The target is a bacterial C_GCAxxG_C_C family protein.

Target sequence: MGQEKAGRVDEQSVKAVGAFGGGIAGSGGACGILLGAVAMISSLYSRSSLEEKEDPRMWLLSHKFMKKFDELTRDHGSVNCCDIARVDWRNREEVKKYYADPEGRRRICVELVGESAQYLGDLLQEQEGK

Starting minibinder sequence: HHRRPLSIATILKIFVFAMKAASKIERGEEVEEDEELDEDEKEVKKEAIRLIRELGLLNDPEVSAARLIMELYRRNN

Predicted starting complex, target first:
């Protein structure tokens, strides 16, 4: 049997990632792009019960994405929002400046989204043949 | 009639095409359609472009790309 019940992205999964923005609830921690990507991988492959056998692809793909994301963010100093966006999300003036300047740090975040989505798509496409 | 379900990998591919198209539209450049997308995929691309522009992904990174991609997937499945 090459195919067992596959996970899916559902309404609850969409709600669950909502607070990852700004590096986890605006704290400047791990970038929401990274967290969202591994959440997508987890939604597809993670077990929903401790009694189930974990699909090894959950960890395999999550580790690959983490390594790629480390690579994409190396020039910024870390995978953390505070180093990529350089905004204190509790500072209204910094947040306003971030939104107002399309050529500033916001552009870096937007480009990172595209690069991350491309890599994640390639990664998942590779698995559809298995 | 119903739209056929699309895998998350397909949604991600469409999202990348949509991001490039939204960026070109923002710059006033022409966007060429299609090539490797079927009719269902082209409709999802149109929806993704609309969401990227209206919800401000290019302007508002608080809208997580992952959340937008997941929402796009959910709406089309």
């Amino acid at each position: 049997m090459g195919q067992e019940k596959a996970g899916r992205v559902d309404e609850q999964s969409v709600k669950a990632v909502g607070a990852f923005g700004g590096g986890i609830a605006g704290s400047g921690g791990a970038c929401g792009i990274l967290l969202g990507a591994v959440a997508m991988i987890s939604s597809l492959y993670s077990r929903s019960s401790l009694e189930e056998k974990e699909d090894p692809r959950m960890w395999l793909l999550s580790h690959k994405f983490m390594k790629k994301f480390d690579e994409l963010t190396r020039d910024h100093g870390s995978v953390n929002c505070c180093d990529i966006a350089r905004v204190d999300w509790r500072n209204r003036e910094e947040v306003k400046k971030y939104y107002a300047d399309p050529e500033g740090r916001r552009r870096i975040c937007v480009e990172l989204v595209g690069e991350s989505a491309q890599y994640l798509g390639d990664l998942l496409q590779e698995q559809e043949g298995k | 009639h119903h739209r056929r379900p699309l895998s998350i990998a397909t949604i991600l591919k469409i999202f990348v095409f949509a991001m490039k198209a939204a960026s070109k539209i923002e710059r006033g450049e022409e966007v060429e359609e299609d090539e490797e997308l079927d009719e269902d995929e082209k409709e999802v691309k149109k929806e993704a472009i609309r969401l990227i522009r209206e919800l401000g992904l290019l302007n508002d990174p608080e809208v997580s790309a992952a959340r937008l991609i997941m929402e796009l997937y959910r709406r089309n499945n």

Every structure and binding outcome here is a prediction, with no experimental measurement behind it.

## Step 1: N59D

Binder N59, in the loop before helix 3, lies against target R106 and hydrogen-bonds to it. In the N59D variant, the binder's predicted hold on the target is essentially unchanged. The aspartate forms a salt bridge with R106, but the backbone of binder L58 loses its hydrogen bond to that arginine, so the two effects may cancel. The starting design remains the incumbent.

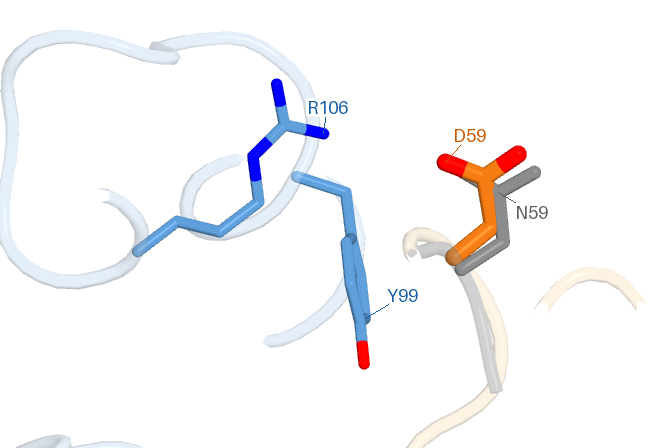
N59D beside target Y99 and R106, with the old binder overlaid on the new pose, the old side chain gray, the new one orange and target residues blue. Only one of the repeated predictions is pictured each time, with dashes for its possible hydrogen bonds; only those that persist from model to model count as bonds in the text.

## Step 2: E62P

In the same loop, binder E62 only grazes target W89 and Y99. Swapped into the incumbent, E62P does not appreciably alter predicted binding and is set aside. Proline makes no lasting contact with the target, and the glutamate probably contributes too little in this pose to be missed.

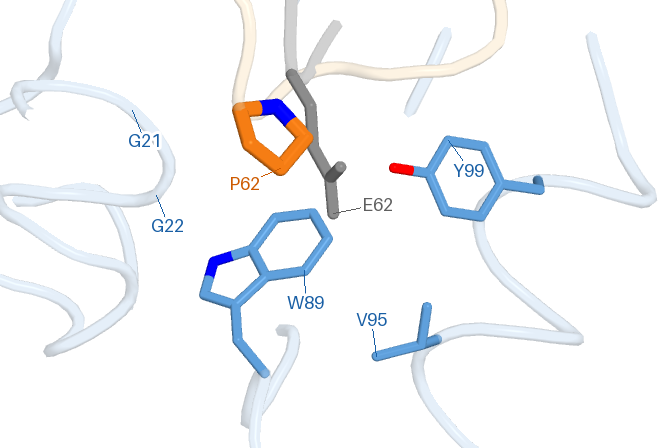
E62P near target G21, G22, W89 and Y99.

## Step 3: E62W

Tryptophan now replaces the same lightly engaged glutamate. The E62W variant is predicted to engage the target about as strongly as the incumbent does. The indole rests on target G21, G26 and W89, yet this added contact brings no clear benefit, and E62 stays.

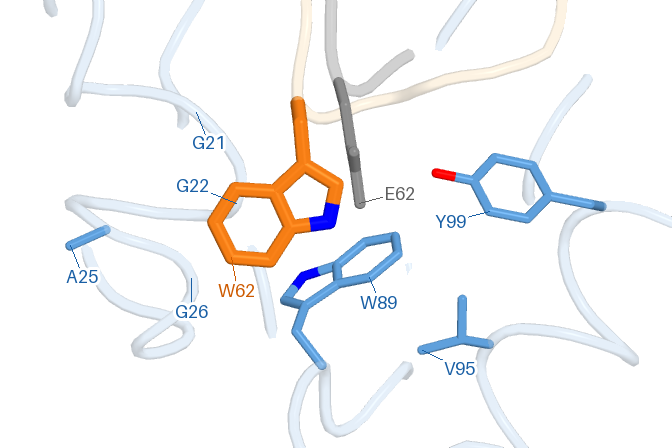
E62W among target G21, G26, W89 and Y99.

## Step 4: M70N

Binder M70, on helix 3, covers a hydrophobic patch of target V9, V14, V17, A39 and M40. In the M70N variant, the modelled hold is about the same, so methionine stays. The shorter, polar asparagine reaches only V14, and binder I8, Y73 and R74 lose contact with target M40, V9 and D10, respectively. New packing of binder E62 on target I33 and binder V63 on target G18 may compensate.

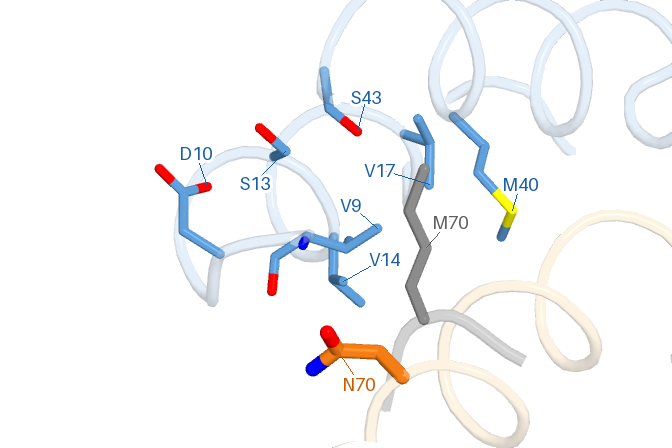
M70N facing target V9, V14, V17 and M40.

## Step 5: V16L/A66D

Binder V16, on helix 1, sits against target A117 and Q118, while binder A66, on helix 3, meets target G36. Introduced into the incumbent, V16L/A66D impairs predicted binding and is dropped. The variant has no reliable pose from which to read contacts. Leucine could crowd the target helix, or aspartate could be costly to bury, but the pair does not separate these possibilities.

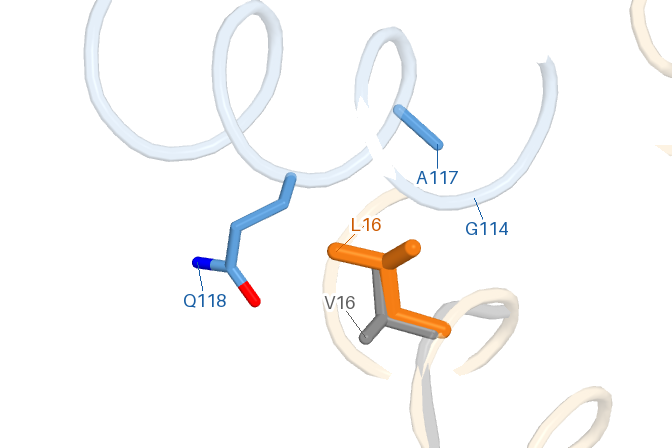
V16L overlaid on the earlier design's pose, beside target G114, A117 and Q118.

## Step 6: M70K

Lysine replaces binder M70 over the hydrophobic patch around target V14, V17 and M40. The M70K variant is predicted to engage the target less strongly than the incumbent does, and is not kept. Its placement is uncertain. Since asparagine is tolerated here, the likely problem is bringing a charge onto this nonpolar surface, more than losing methionine.

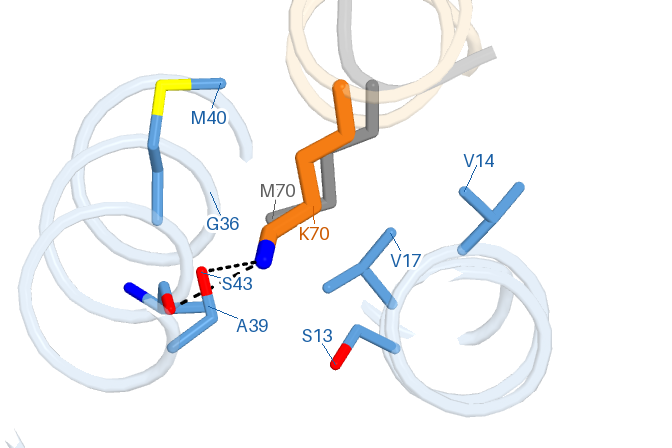
M70K with target V14, V17, A39 and M40.

## Step 7: V16I

Isoleucine adds one carbon to binder V16, where it meets target A117 and Q118. In the V16I variant, the computed hold on the target is weaker, and the incumbent stands. No dependable pose emerges, but a penalty for so modest an enlargement suggests there is little room between the helices.

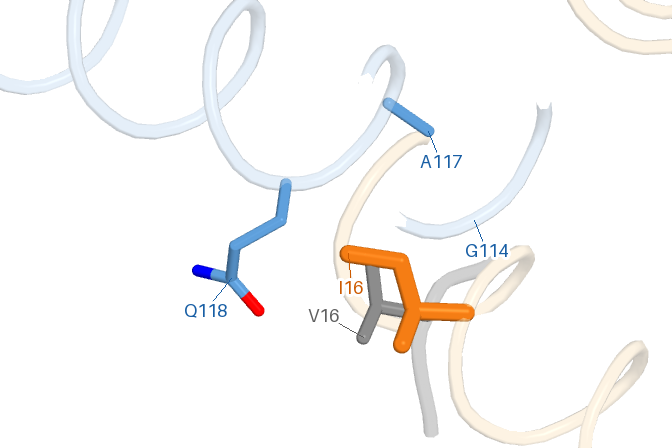
V16I opposite target G114, A117 and Q118.

## Step 8: V16G

Glycine removes the side chain that binder V16 presents to target A117 and Q118. Swapped into the incumbent, V16G greatly boosts predicted binding, and this variant becomes the new incumbent.

G16 itself only skims target G114, A117 and Q118, but its neighbours engage. Binder K13 now lies on target G121 and hydrogen-bonds to target Q125, and binder F17 meets target Q118. The binder gives up the hydrogen bond from its N59 to target R106, and the packing of its A65 and I69 on target V113 and M40. Valine probably acts as a spacer whose removal lets the helices settle together, which also fits the poorer results of both variants with a larger residue here.

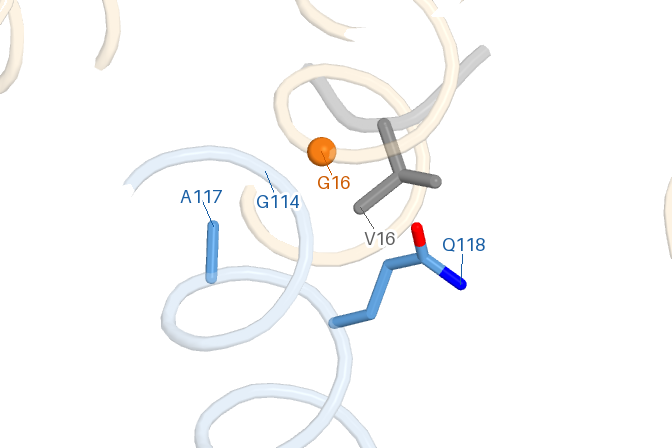
V16G opposite target G114, A117 and Q118.

## Step 9: A65M/A66F

On helix 3, binder A65 and A66 now make only glancing contact with target V113 and V17, respectively. The A65M/A66F variant is predicted to bind about as strongly as the incumbent, and is not carried forward. M65 reaches target A37 and A117, F66 lies against target V17 and M40, and binder I69 regains target M40. Both substitutions could be neutral, or one could offset the other.

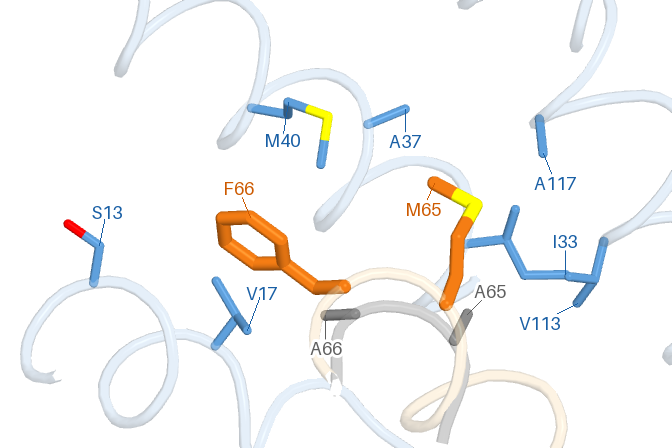
A65M/A66F with target V17, A37, M40 and A117.

## Step 10: F17K/A65M

Binder F17, on helix 1, rests on target Q118, and binder A65 scarcely reaches target V113. In the F17K/A65M variant, the predicted hold is stronger, and both substitutions pass into the incumbent.

K17 only brushes Q118, while M65 packs against target A117. Binder K13 gains contact with Q118 as binder K20 loses its hydrogen bond there. In the loop, binder E62 settles on target G22 and hydrogen-bonds to the backbone of target G23. Methionine may fill space that alanine leaves empty, and lysine may suit a partly exposed site, but neither is tested alone, so the credit belongs to the pair.

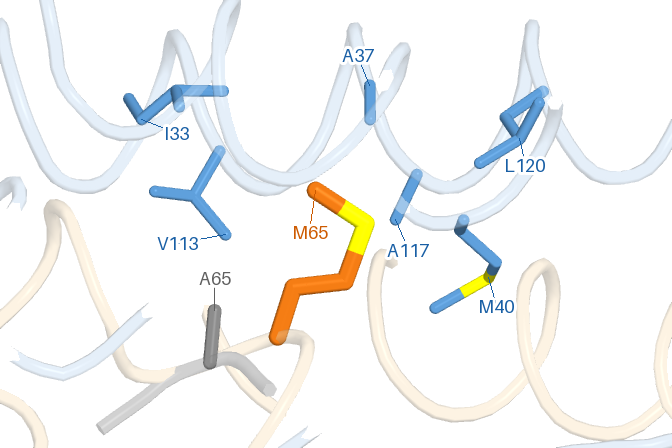
A65M among target I33, A37, M40, V113 and A117.

## Step 11: A66F

With M65 in place, binder A66 lightly touches target V14 and V17. Placed in this incumbent, A66F impairs predicted binding and is discarded. The ring spreads over target V9, V14, V17, A39 and M40, but binder E62 loses its packing on target G22 and its hydrogen bond to the backbone of target G32. The added bulk may shift the loop, at a cost that the hydrophobic contact does not repay.

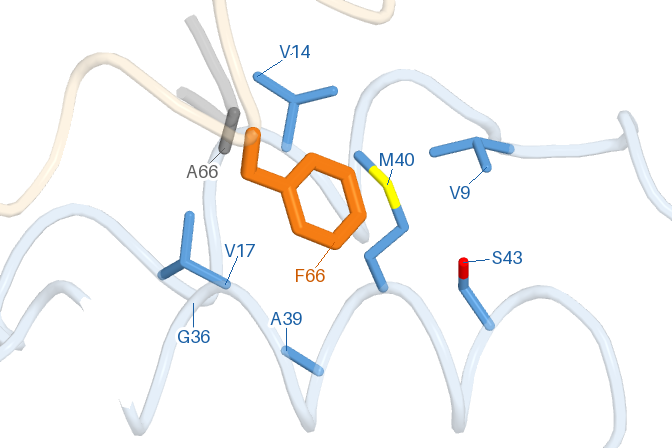
A66F against target V9, V14, V17, A39 and M40.

## Step 12: K13E/F15N

Binder K13 lies along target Q118 and G121, forms a salt bridge with D122 and hydrogen-bonds to Q125. Also on helix 1, binder F15 covers target V113 and A117. The K13E/F15N variant is predicted to engage the target far less strongly than the incumbent, which stays.

E13 merely grazes the target helix and N15 makes no stable contact, although binder L12 gains target L124 and binder K20 recovers its hydrogen bond to Q118. Reversing the charge near D122 and removing an aromatic ring from a nonpolar surface are both plausible causes, and their shares cannot be separated.

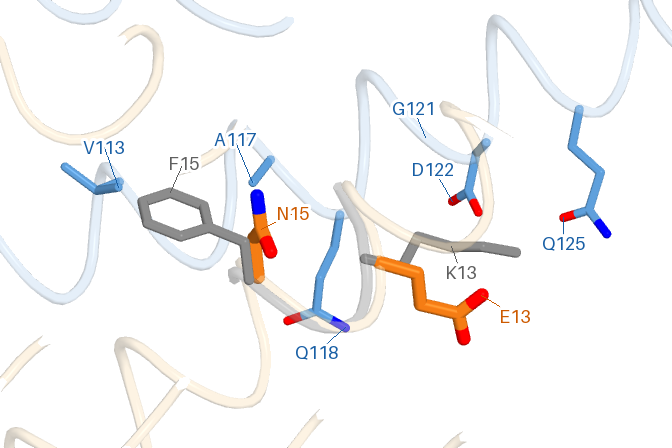
K13E/F15N along target V113, A117, Q118, D122 and Q125.

## Step 13: N59T

Binder N59 now leans on target Y99. In the N59T variant, the modelled hold is weaker, so asparagine stays. Threonine keeps the Y99 contact, while binder E62 trades packing on target G22 for I33, and binder R67 gains target V14. The contacts at position 59 do not explain the loss, though a β-branched residue might reshape the loop.

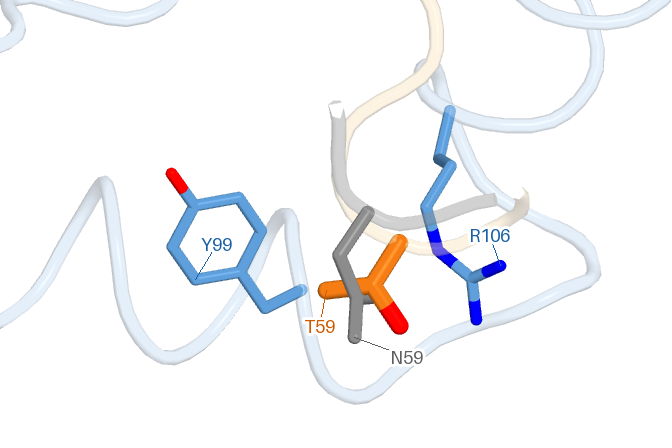
N59T beside target Y99 and R106.

## Step 14: A66E

Glutamate replaces binder A66, which is only just in reach of target V14 and V17. Swapped into the incumbent, A66E boosts predicted binding and is carried forward. E66 packs against V17 with no new salt bridge or hydrogen bond, and binder V63 loses target G18. These contacts explain the gain only partly. Perhaps the flexible side chain lays its methylenes on the valine and leaves its charge in solvent, without the crowding of a phenyl ring.

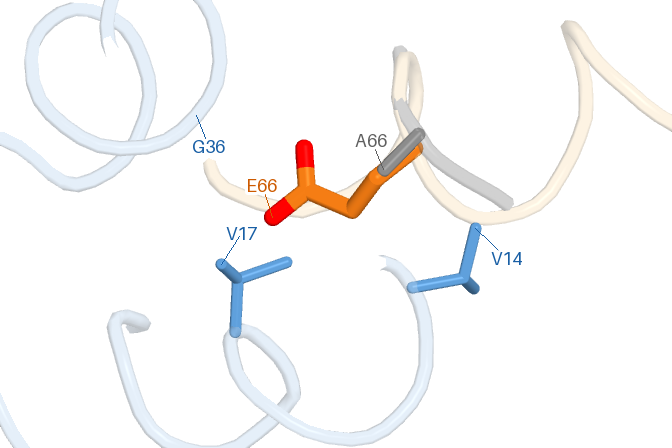
A66E near target V14, V17 and G36.

## Step 15: A9K

Binder A9, early in helix 1, nestles against target G121, L124 and Q125. The A9K variant is expected to engage the target far less strongly than the incumbent does, and is dropped. Lysine retains only Q125, and binder K13 loses its packing on target Q118. A methyl group seems to fit this close approach, where a long, charged side chain probably pushes the helices apart.

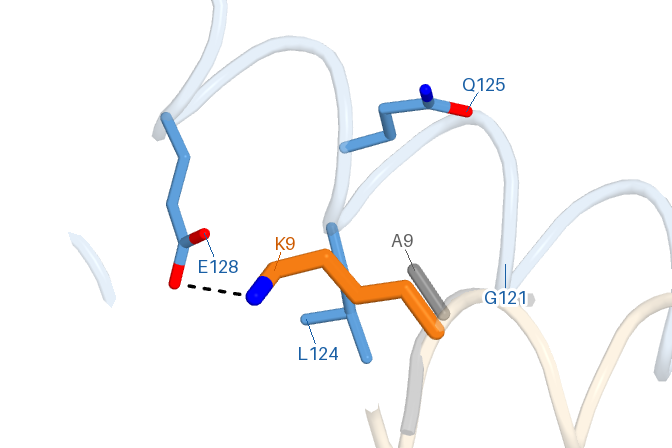
A9K facing target G121, L124, Q125 and E128.

## Step 16: E62G

Binder E62 by now packs against target G21, G22, C31 and G32 and hydrogen-bonds to the backbone of G22, G23 and G32. Its own backbone bonds to that of target I33. In the E62G variant, the predicted hold is far weaker, and glutamate is retained.

Glycine makes only faint contact with target G32, I33 and V113, although binder R67 gains target V14. Glycine-rich loops often cradle a carboxylate with their backbone amides, and losing that anchor probably explains the drop. Proline and tryptophan are tolerated in the starting design, presumably because E62 does not make these bonds there.

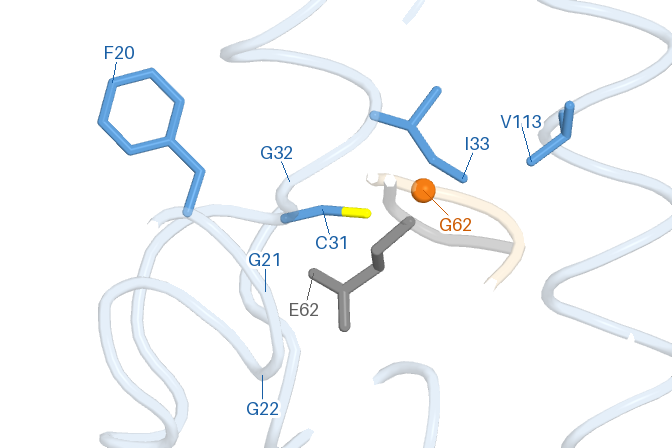
E62G beside target G21, G22, C31, G32 and I33.

## Step 17: E62D

Aspartate shortens binder E62 while keeping its charge at the target's glycine-rich loops. Put into the incumbent, E62D leaves computed binding about the same and is not adopted. D62 keeps the hydrogen bond to the backbone of target G22 and the main-chain bond with target I33, but loses the other contacts. Set beside the glycine result, this suggests that a carboxylate reaching the backbone matters more than the full spread of packing.

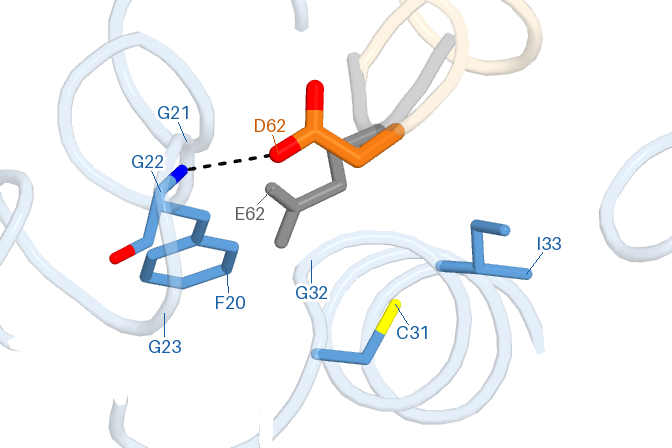
E62D beside target G22, G23, G32 and I33.

## Step 18: R27Q

Binder R27, late in helix 1, lies against target P102, E103 and R107, forming a salt bridge with E103 while close to the like charge of R107. The R27Q variant is predicted to bind less strongly than the incumbent, so arginine stays. Glutamine preserves the packing and hydrogen-bonds to R107 and the P102 backbone. Binder E29 also gains a salt bridge with R107, and binder N59 a hydrogen bond to target R106. The lost pairing with E103 apparently outweighs these gains.

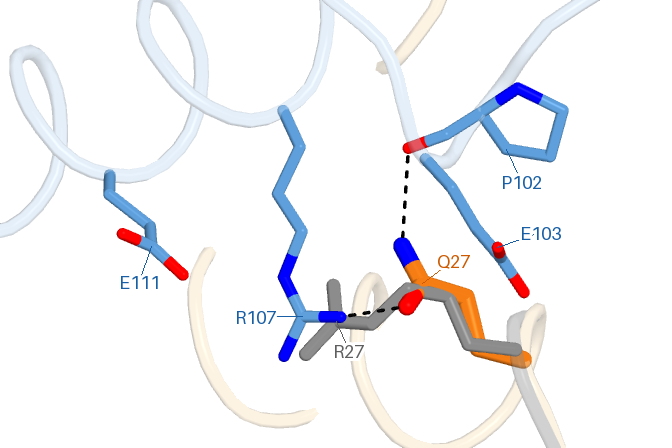
R27Q with target P102, E103 and R107.

## The resulting design

The best design overall is the incumbent from step 14. It carries V16G/F17K/A65M/A66E and is predicted to bind far better than the start, with a confidently modelled interface.

Final sequence: HHRRPLSIATILKIFGKAMKAASKIERGEEVEEDEELDEDEKEVKKEAIRLIRELGLLNDPEVSMERLIMELYRRNN

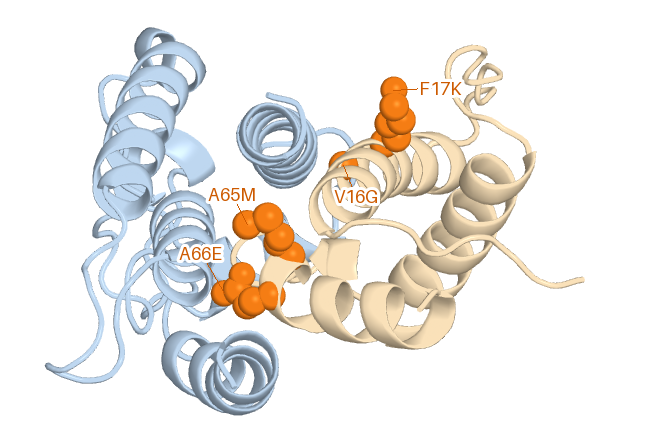
The whole final complex, with the target pale blue, the binder pale orange and the side chains that differ from the start as orange spheres.

## What this target wants from a binder

The predictions favor a close fit of binder helix 1 along the target helix from V110 to Q125, with glycine at binder position 16 and alanine at 9. Around them, binder L12, F15 and M19 supply nonpolar packing, while K13 and K20 pair with target D122 and E115. Binder K13 and F15 are tested only together, so both are best kept. Farther along, binder E26 pairs with target R106, and arginine is favored over glutamine at 27, opposite target E103.

In the binder's loop, the models favor glutamate or aspartate at 62, bonded to the backbone around target G22. On helix 3, they favor glutamate at 66 against target V17, and methionine at 65 against target A37 and A117, the latter as a pair with lysine at binder position 17.

The changes to avoid are larger side chains at binder positions 9 and 16, threonine at 59, lysine at 70, phenylalanine at 66 and removal of the carboxylate at 62 once it is engaged. Added contact alone is a poor guide to predicted binding, which seems to depend more on keeping helix 1 close and the loop anchored.